Substitutions in a minibinder against bacterial UDP-glucose 4-epimerase

The starting design was a 73-residue minibinder with three helices and a short acidic tail, modelled against a largely hydrophobic surface of a bacterial UDP-glucose 4-epimerase. Every structure here was predicted, and every binding outcome was inferred from those structures rather than measured.

Target sequence: MRIIFTGLTGFVGKNLRQHLISKSNKVIPLSLRSGDYQLDNTADAIIHLAGKAHDTKNSSDDNEYYRVNTDLTIALFDKFLQSDIKDFIFFSSVKAAADSVEGTLTEDSKANPQTAYGKSKLKAETYLLSKQLPSNKRLIIIRPCMIHGEGNKGNLNLLYQVVKYNVPWILAAYENRRSFISIDNLNYVVYEILNHPKIPSGIYNIADDKPMSTNGLISLIAESINKKPRLLKIPKFAISQMAKIGDKAHLPLNTERLQKLTESYVVSNQKIKQSLGIDTLPLTVEQGLTKTIKSFDK

Starting design: MTDEEYVELLFRLFQRLLELANSGRLGDPAVRQEIAEVTEAIAATLADLYGGAELFEEHWDILMKVLGDDGDN

In silico complex, binder last:
Amino acid sequence: MRIIFTGLTGFVGKNLRQHLISKSNKVIPLSLRSGDYQLDNTADAIIHLAGKAHDTKNSSDDNEYYRVNTDLTIALFDKFLQSDIKDFIFFSSVKAAADSVEGTLTEDSKANPQTAYGKSKLKAETYLLSKQLPSNKRLIIIRPCMIHGEGNKGNLNLLYQVVKYNVPWILAAYENRRSFISIDNLNYVVYEILNHPKIPSGIYNIADDKPMSTNGLISLIAESINKKPRLLKIPKFAISQMAKIGDKAHLPLNTERLQKLTESYVVSNQKIKQSLGIDTLPLTVEQGLTKTIKSFDK
Amino acid sequence: MTDEEYVELLFRLFQRLLELANSGRLGDPAVRQEIAEVTEAIAATLADLYGGAELFEEHWDILMKVLGDDGDN
Repeated sequence: MRIIFTGLTGFVGKNLRQHLISKSNKVIPLSLRSGDYQLDNTADAIIHLAGKAHDTKNSSDDNEYYRVNTDLTIALFDKFLQSDIKDFIFFSSVKAAADSVEGTLTEDSKANPQTAYGKSKLKAETYLLSKQLPSNKRLIIIRPCMIHGEGNKGNLNLLYQVVKYNVPWILAAYENRRSFISIDNLNYVVYEILNHPKIPSGIYNIADDKPMSTNGLISLIAESINKKPRLLKIPKFAISQMAKIGDKAHLPLNTERLQKLTESYVVSNQKIKQSLGIDTLPLTVEQGLTKTIKSFDK
Repeated sequence: MTDEEYVELLFRLFQRLLELANSGRLGDPAVRQEIAEVTEAIAATLADLYGGAELFEEHWDILMKVLGDDGDN
């Protein structure tokens, strides 16, 4: 296939490009920086990865999230509708649906994002879904959870360093469940969507088959570097009282941090697996995370 | 101290704090002073576990960024 890509310079773009090329596909780069670009009508699909990433450290102007994630996506999609190209694959995020999850997040869950990032992605999704597609076209909206893999210098690399330096985890009495998606499983799903044209248009959550606990993730990192994990199981009652003291005394451990560090975020992948007719993704959550963690050993 | 010894010490300090808070004697200056001393001992124990008060703050900030924000980055 011939595939137009936006966002090839990012972590996902580089990995997905390499994967698709290894499967005898051709990748056609597209920059959205010029508003007067033309689509190559010989292409079979557009994979739209370009966007403004969620940045909780460097507060950007909220308008830039909407300009990049919403306006540029809309403009590209409007050109796609006028083209001969069959597939439009939009990379959204689970954050377009929810900042927090009670139970398990599915594609049927009512979307209620509170961040500019999540709102800008949802606004793009809403516009795309509002358009009547010609019968020869397909719209796939991918909502991945936390993506990881070799070359990702994000939060998982920081946690690896924390564990490598023997920093203790004192919240180990709390059990949580968090969903991840390995770049390998993400590449697999995208490739299969491209090669299964009968998978219908819609929103698809992408996650590994099982979530991982924070205790499990810390243990997996420690094992990968031949260290014993420091999981201190201070009773929950004592931790909750430490957090309340921290609220009043402005200490590093407080009730807000306790809640955020111990909450769960579980994403179902059942819709995409049912559409593909498979029971499991190629890598388990442990296999994918171990592969990423070992890539940090330098 | 071992990790198990830190857990035990923190638990005993919190048990003592709870006993003082539930004593019905919060009007007694000696009880209020002991509450302050136990609170300081808890903070010092946590700081020592992390290798110092500054390292405790830095590590918690990193943990918050990594585990608290679980976004796309």

Helix 1 of the binder lay along the target from R230 to I245, with binder D3 forming a salt bridge to target R230. From helix 2, L49 and Y50 met the target loop around P168. Helix 3 placed W60, L63, M64, V66 and L67 against a surface that included target L158, L159, W169 and L261, while its D61 paired with target R257. Each candidate made one substitution in the current lead, meaning the best design up to that point, and was compared with it.

D70G, in the binder's tail, was predicted to be strongly advantageous relative to the starting design. Neither the aspartate nor the glycine kept a consistent contact with the target, but elsewhere binder T39 gained contact with target I245, L67 with target L159, and D72 with target H54. Glycine removes a negative charge and frees the backbone, which may have let the tail and helix 3 settle more comfortably, although the contacts give no direct explanation. This candidate became the current lead.

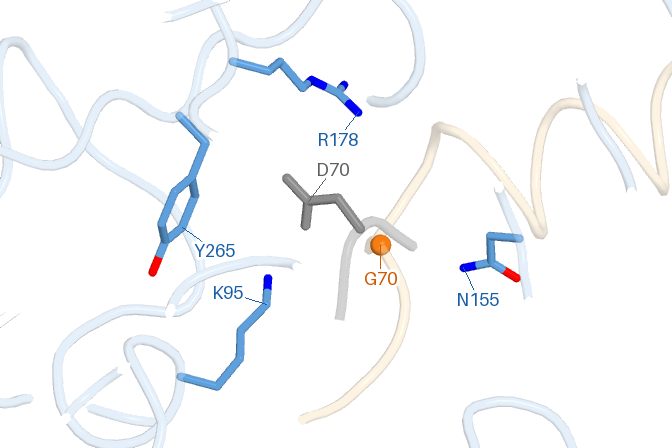
D70G, with the old residue in gray, the new one in orange, and target K95, N155, R178 and Y265 in blue. Here and below, any dashes link polar atoms that lie close in one sampled model; a bond that most other predictions lack is treated as absent in the text.

In helix 3, L63F was predicted to be advantageous. The leucine had touched only target W169, whereas the phenylalanine also reached V162, V167 and L261. The larger, flat ring probably filled a hydrophobic hollow that leucine had left partly empty. The substitution was carried forward, so the current lead now contained D70G/L63F.

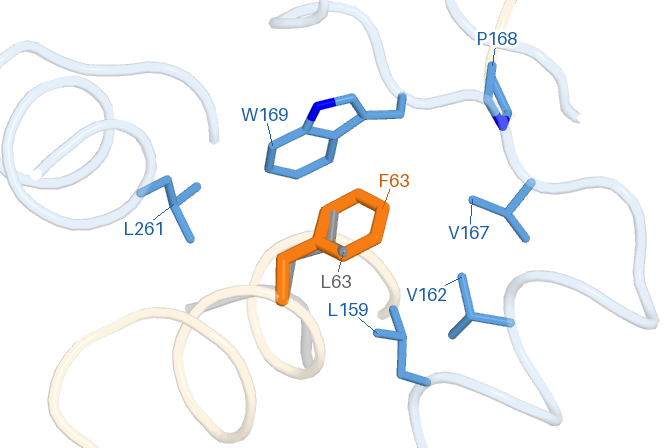
L63F among target L159, V162, V167, P168, W169 and L261.

The helix 1 substitution A21Q was predicted to be tolerated, with no clear gain or loss. Neither residue made lasting contact with the target, so the longer polar side chain presumably had room outside the interface. Binder I42 picked up target I245, and binder W60 lost target R257. The current lead stayed as it was.

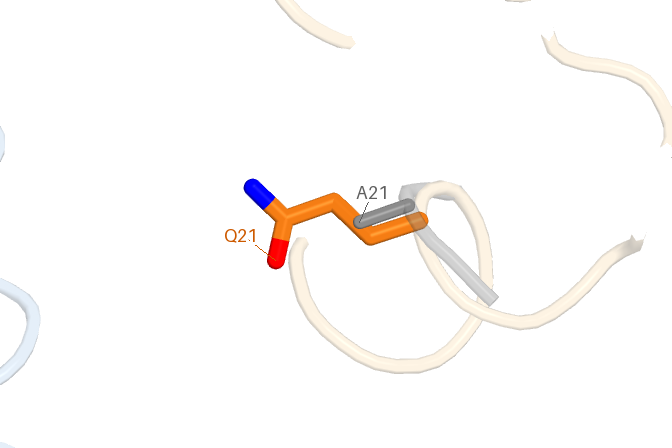
A21Q, with no target residue close enough to be drawn.

F11A, also in helix 1, was predicted to be damaging. The phenylalanine had rested against target P235 and A238, and alanine retained only P235. Nearby contacts rearranged as well, with target M242 losing binder L10 and I42 and gaining F14. A methyl group probably could not cover the nonpolar surface that the ring had occupied, and F11 was kept.

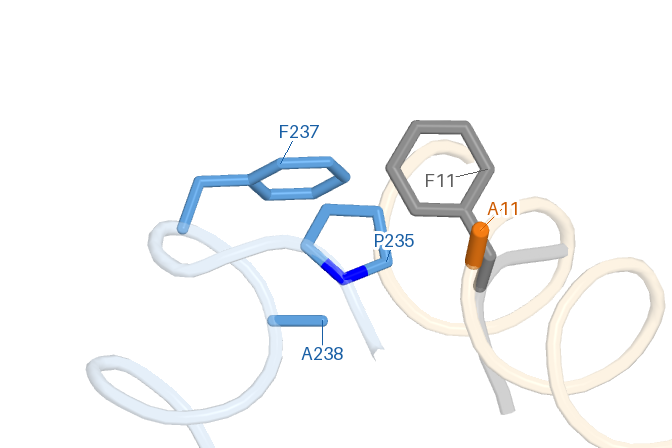
F11A beside target P235, F237 and A238.

For V66D in helix 3, the predicted effect was severely damaging. Valine had sat against target N155, L158 and L159. Aspartate lay against L156, L158 and L159 and formed hydrogen bonds to the backbone of L158 and L159, while binder D69 lost its salt bridge to target K95. The new hydrogen bonds apparently did not repay the cost of taking a charged group out of water and placing it among leucines. The candidate was set aside.

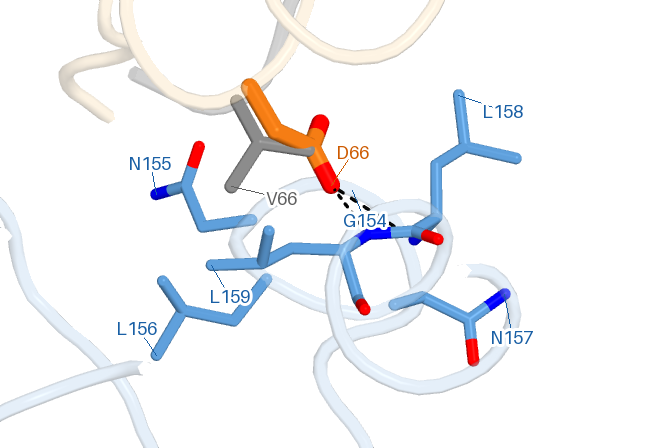
V66D with the target stretch from G154 to L159.

The tail substitution D69Q was predicted to be neutral. The aspartate's salt bridge to target K95 gave way to glancing contacts between glutamine and target H54, T56, K95 and R178. That ion pair therefore seemed to contribute little, as is common where water competes for both charges. The current lead retained D69.

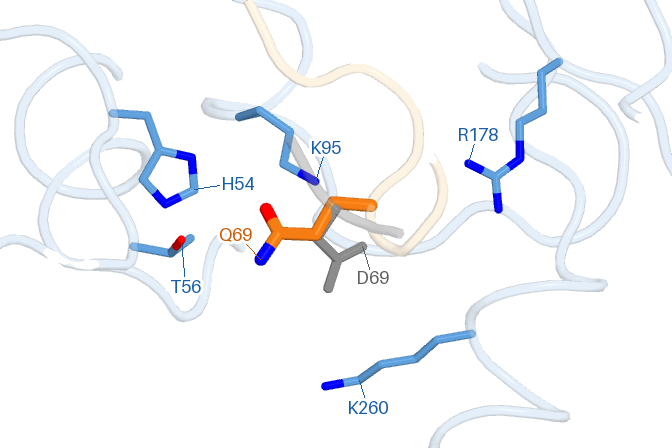
D69Q near target H54, T56, K95, R178 and K260.

L49P, in helix 2, was predicted to be highly damaging. Leucine had bridged target P168 and L232, but proline held no stable contact with the target. Helix 1 also shifted: binder D3 lost target R230 and L232, V7 left target L232 and met V167, and E8 took over the salt bridge to target R230. Proline lacks the backbone NH that a helix uses for hydrogen bonding, so it may have distorted the binder as well as removing a hydrophobic contact. L49 stayed in place.

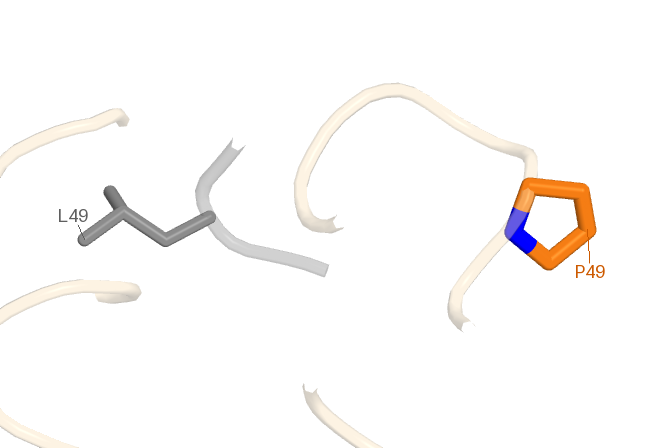
L49P, with the old binder laid onto the new pose and no target residue near enough to be drawn.

V66L in helix 3 was predicted to be very damaging. Leucine kept the valine's contacts with target N155 and L159 but exchanged L158 for M146, and the neighbouring binder residue L67 lost target L159. In helix 2, I42 and A43 parted from target M242 and L251. Taken with V66D, this suggested that the site needed a compact shape as well as a nonpolar surface, with even one extra carbon upsetting the fit. The current lead kept its valine.

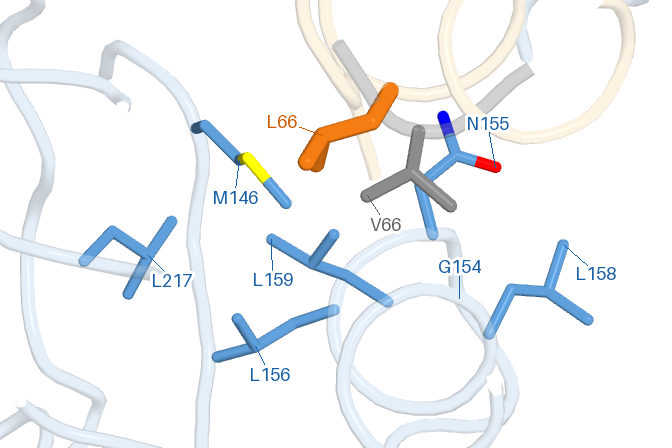
V66L surrounded by target M146, N155, L156, L158, L159 and L217.

At the binder's C terminus, N73Q was predicted to be tolerated without benefit. Asparagine had only brushed target Y117, P144 and I147, while the longer glutamine settled against I147. A small contact at the end of a presumably mobile tail may have been worth little, and the substitution was not adopted.

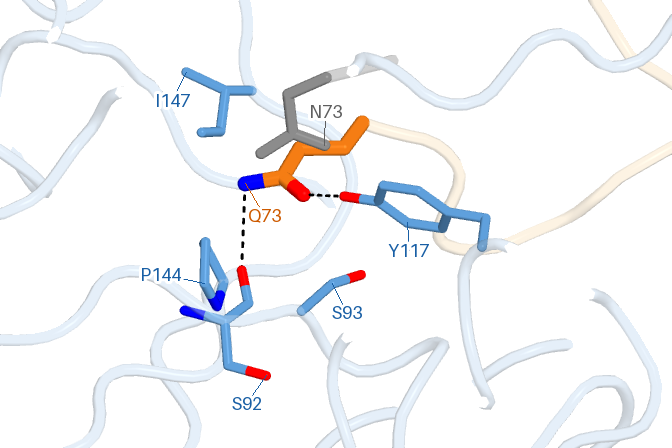
N73Q near target S92, S93, Y117, P144 and I147, with the old binder laid onto the new pose.

The prediction for L10Y in helix 1 was that it would be damaging. Tyrosine preserved the leucine's contact with target M242 and added I234. However, binder F11 lost target P235, Y50 lost target I170, and W60 lost target R257. The bulkier ring may have made its own contact at the expense of the fit across all three helices, so L10 was retained.

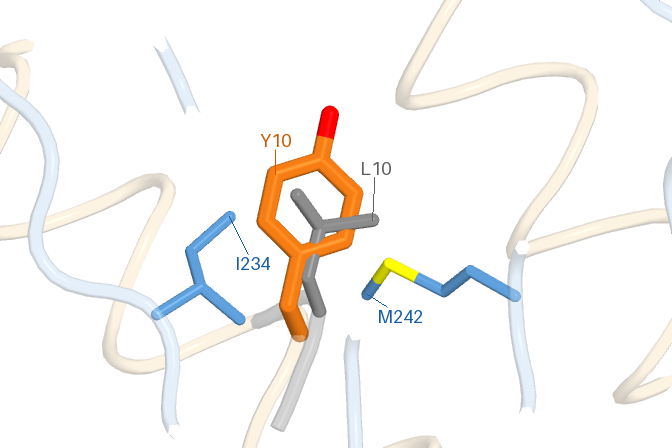
L10Y beside target I234 and M242.

N73H, at the end of the tail, was predicted to make no appreciable difference. Histidine grazed target H54, T56, Y117 and N155, in place of the asparagine's similarly faint contacts with Y117, P144 and I147. As with glutamine, the terminal residue appeared to have little influence on the interface. The current lead was unchanged.

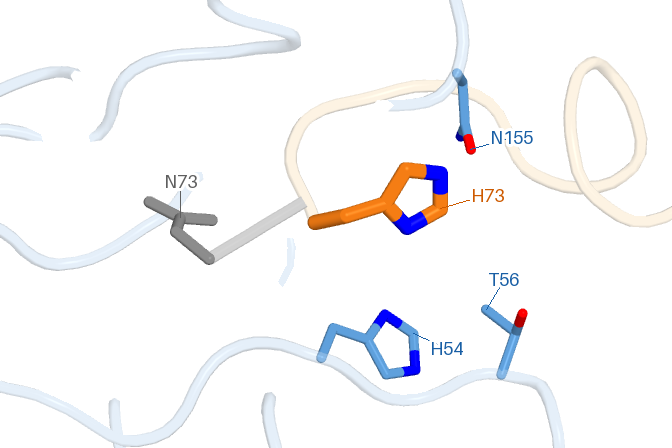
N73H near target H54, T56 and N155, with the old binder superimposed on the new pose.

One position earlier, D72Q was predicted to be tolerated, about level with the current lead. Aspartate had made only marginal contact with target M146, I147 and N155. Glutamine lay against target V94, K95, C145 and Y265 and hydrogen bonded to the backbone of M146 and S179. These richer contacts did not explain the flat outcome, though the cost of ordering a flexible tail may have offset them. The substitution was not carried forward.

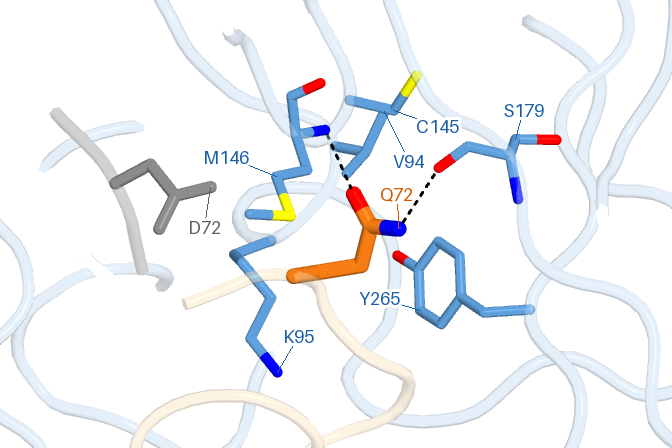
D72Q with target V94, K95, C145, M146, S179 and Y265, the old binder overlaid on the new pose.

In helix 3, F63R was predicted to be severely damaging. Arginine stayed against target W169 and hydrogen bonded to the backbone of V167 and P168, but gave up the ring's nonpolar contacts with V162, V167 and L261. Binder I42 and A43 also lost target M242 and L251. As at position 66, backbone hydrogen bonds seemed poor compensation for bringing a charge into a hydrophobic site. F63 was kept.

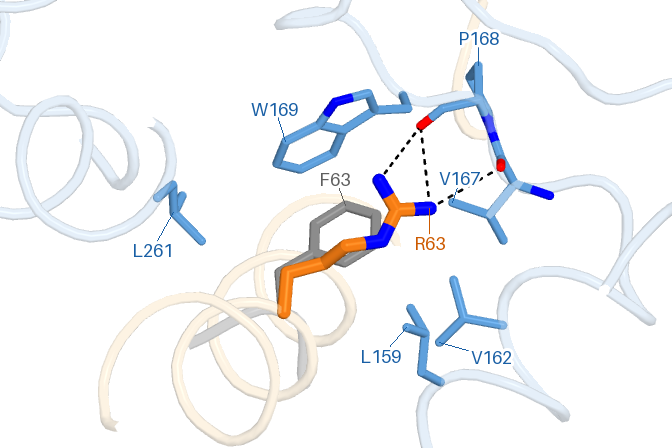
F63R among target L159, V162, V167, P168, W169 and L261.

The candidate carrying F63W was predicted to be strongly damaging. Like phenylalanine, tryptophan touched target V162, V167 and W169, but it reached L159 and I218 and lost L261. Farther away, target M242 exchanged binder L10 and I42 for F14 and L46. The indole was probably too large to sit as the phenyl ring had, altering how the rest of the binder met the target. The current lead did not change.

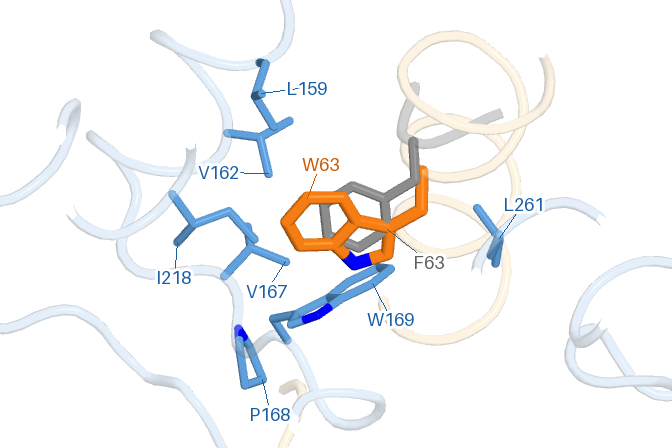
F63W with target L159, V162, V167, W169, I218 and L261.

Y50F in helix 2 was predicted to be highly damaging. The ring still lay against target V167, P168 and I170, but without the hydroxyl group the hydrogen bond to the P168 backbone disappeared. Among other shifts, binder F63 lost target L261 and binder A43 lost target L251. Since the two side chains differ only by that hydroxyl, its hydrogen bond probably helped hold the binder in register on this loop. The tyrosine was retained.

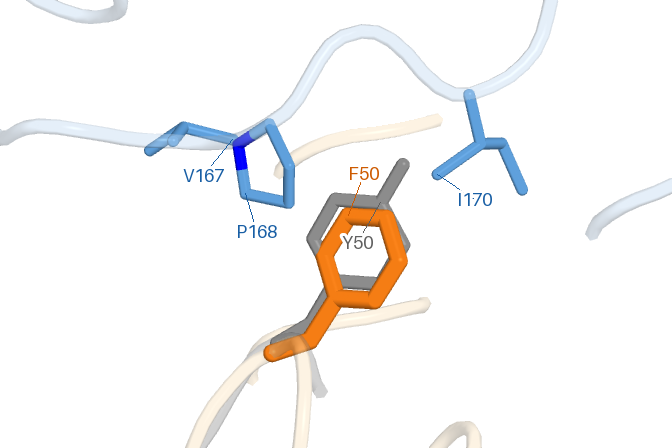
Y50F against target V167, P168 and I170.

With F63I in helix 3, the predicted effect was very damaging. Isoleucine maintained contact with target W169 and L261 but fell short of V162 and V167, and its branching near the backbone is also less suited to a helix. Across the variants at this position, the site appeared to need more reach than leucine or isoleucine offered, less bulk than tryptophan, and no charge. Phenylalanine remained.

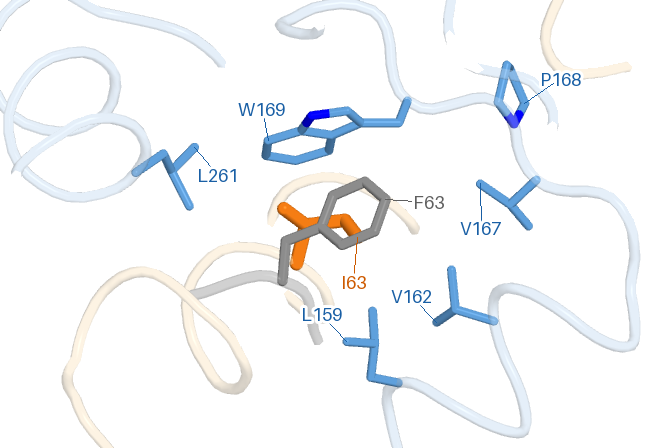
F63I among target L159, V162, V167, P168, W169 and L261.

M64V, in helix 3, was predicted to be tolerated, with essentially no change. Methionine had touched target R257, K260 and L261, and the shorter valine kept R257 and L261. Elsewhere, binder L18 gained target F237 and binder W60 lost target R257. Reaching K260 thus seemed dispensable, but valine offered no advantage and was not adopted.

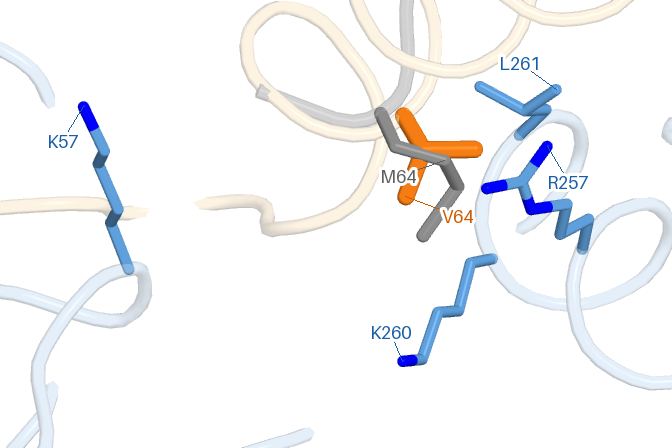
M64V near target K57, R257, K260 and L261.

The best design overall was D70G/L63F. It was predicted to be far better than the starting design, and its interface was modelled with confidence.

Final design: MTDEEYVELLFRLFQRLLELANSGRLGDPAVRQEIAEVTEAIAATLADLYGGAELFEEHWDIFMKVLGDGGDN

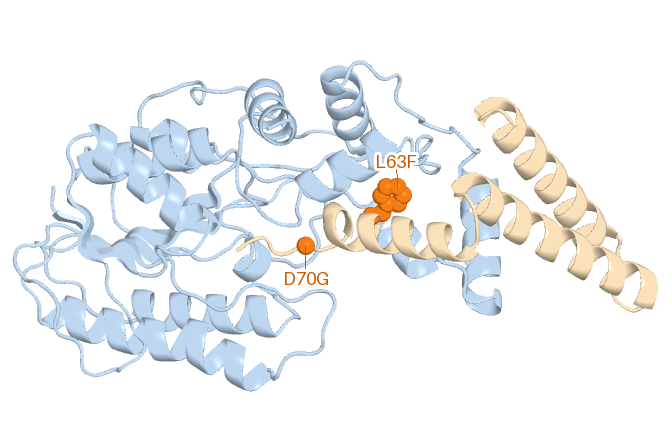
The whole final complex, with the target in pale blue, the binder in pale orange, and the D70G/L63F positions as orange spheres.

Against this target, the predictions favored a closely fitted hydrophobic face on binder helix 3. Position 63 did best with phenylalanine, lying among target V162, V167, W169 and L261, and position 66 with a compact valine beside target L158 and L159. In helix 2 they favored leucine at 49, spanning target P168 and L232, and tyrosine at 50, with its hydrogen bond to the P168 backbone. In helix 1, leucine was preferred to tyrosine at 10 and phenylalanine to alanine at 11. Binder W60 and L67 made broad contacts, and D3 and D61 formed salt bridges, but these positions were never varied, so their importance remained untested.

In the tail, the predictions favored glycine over aspartate at 70 and were indifferent to the substitutions tried at 69, 72 and 73, as they were at helix positions 21 and 64. They argued against a charge or a mismatch in size at 63 or 66, proline at 49, and removal of the Y50 hydroxyl. Added contacts or hydrogen bonds alone were a poor guide, and the favored side chains were those that suited their own site while leaving the rest of the interface seated.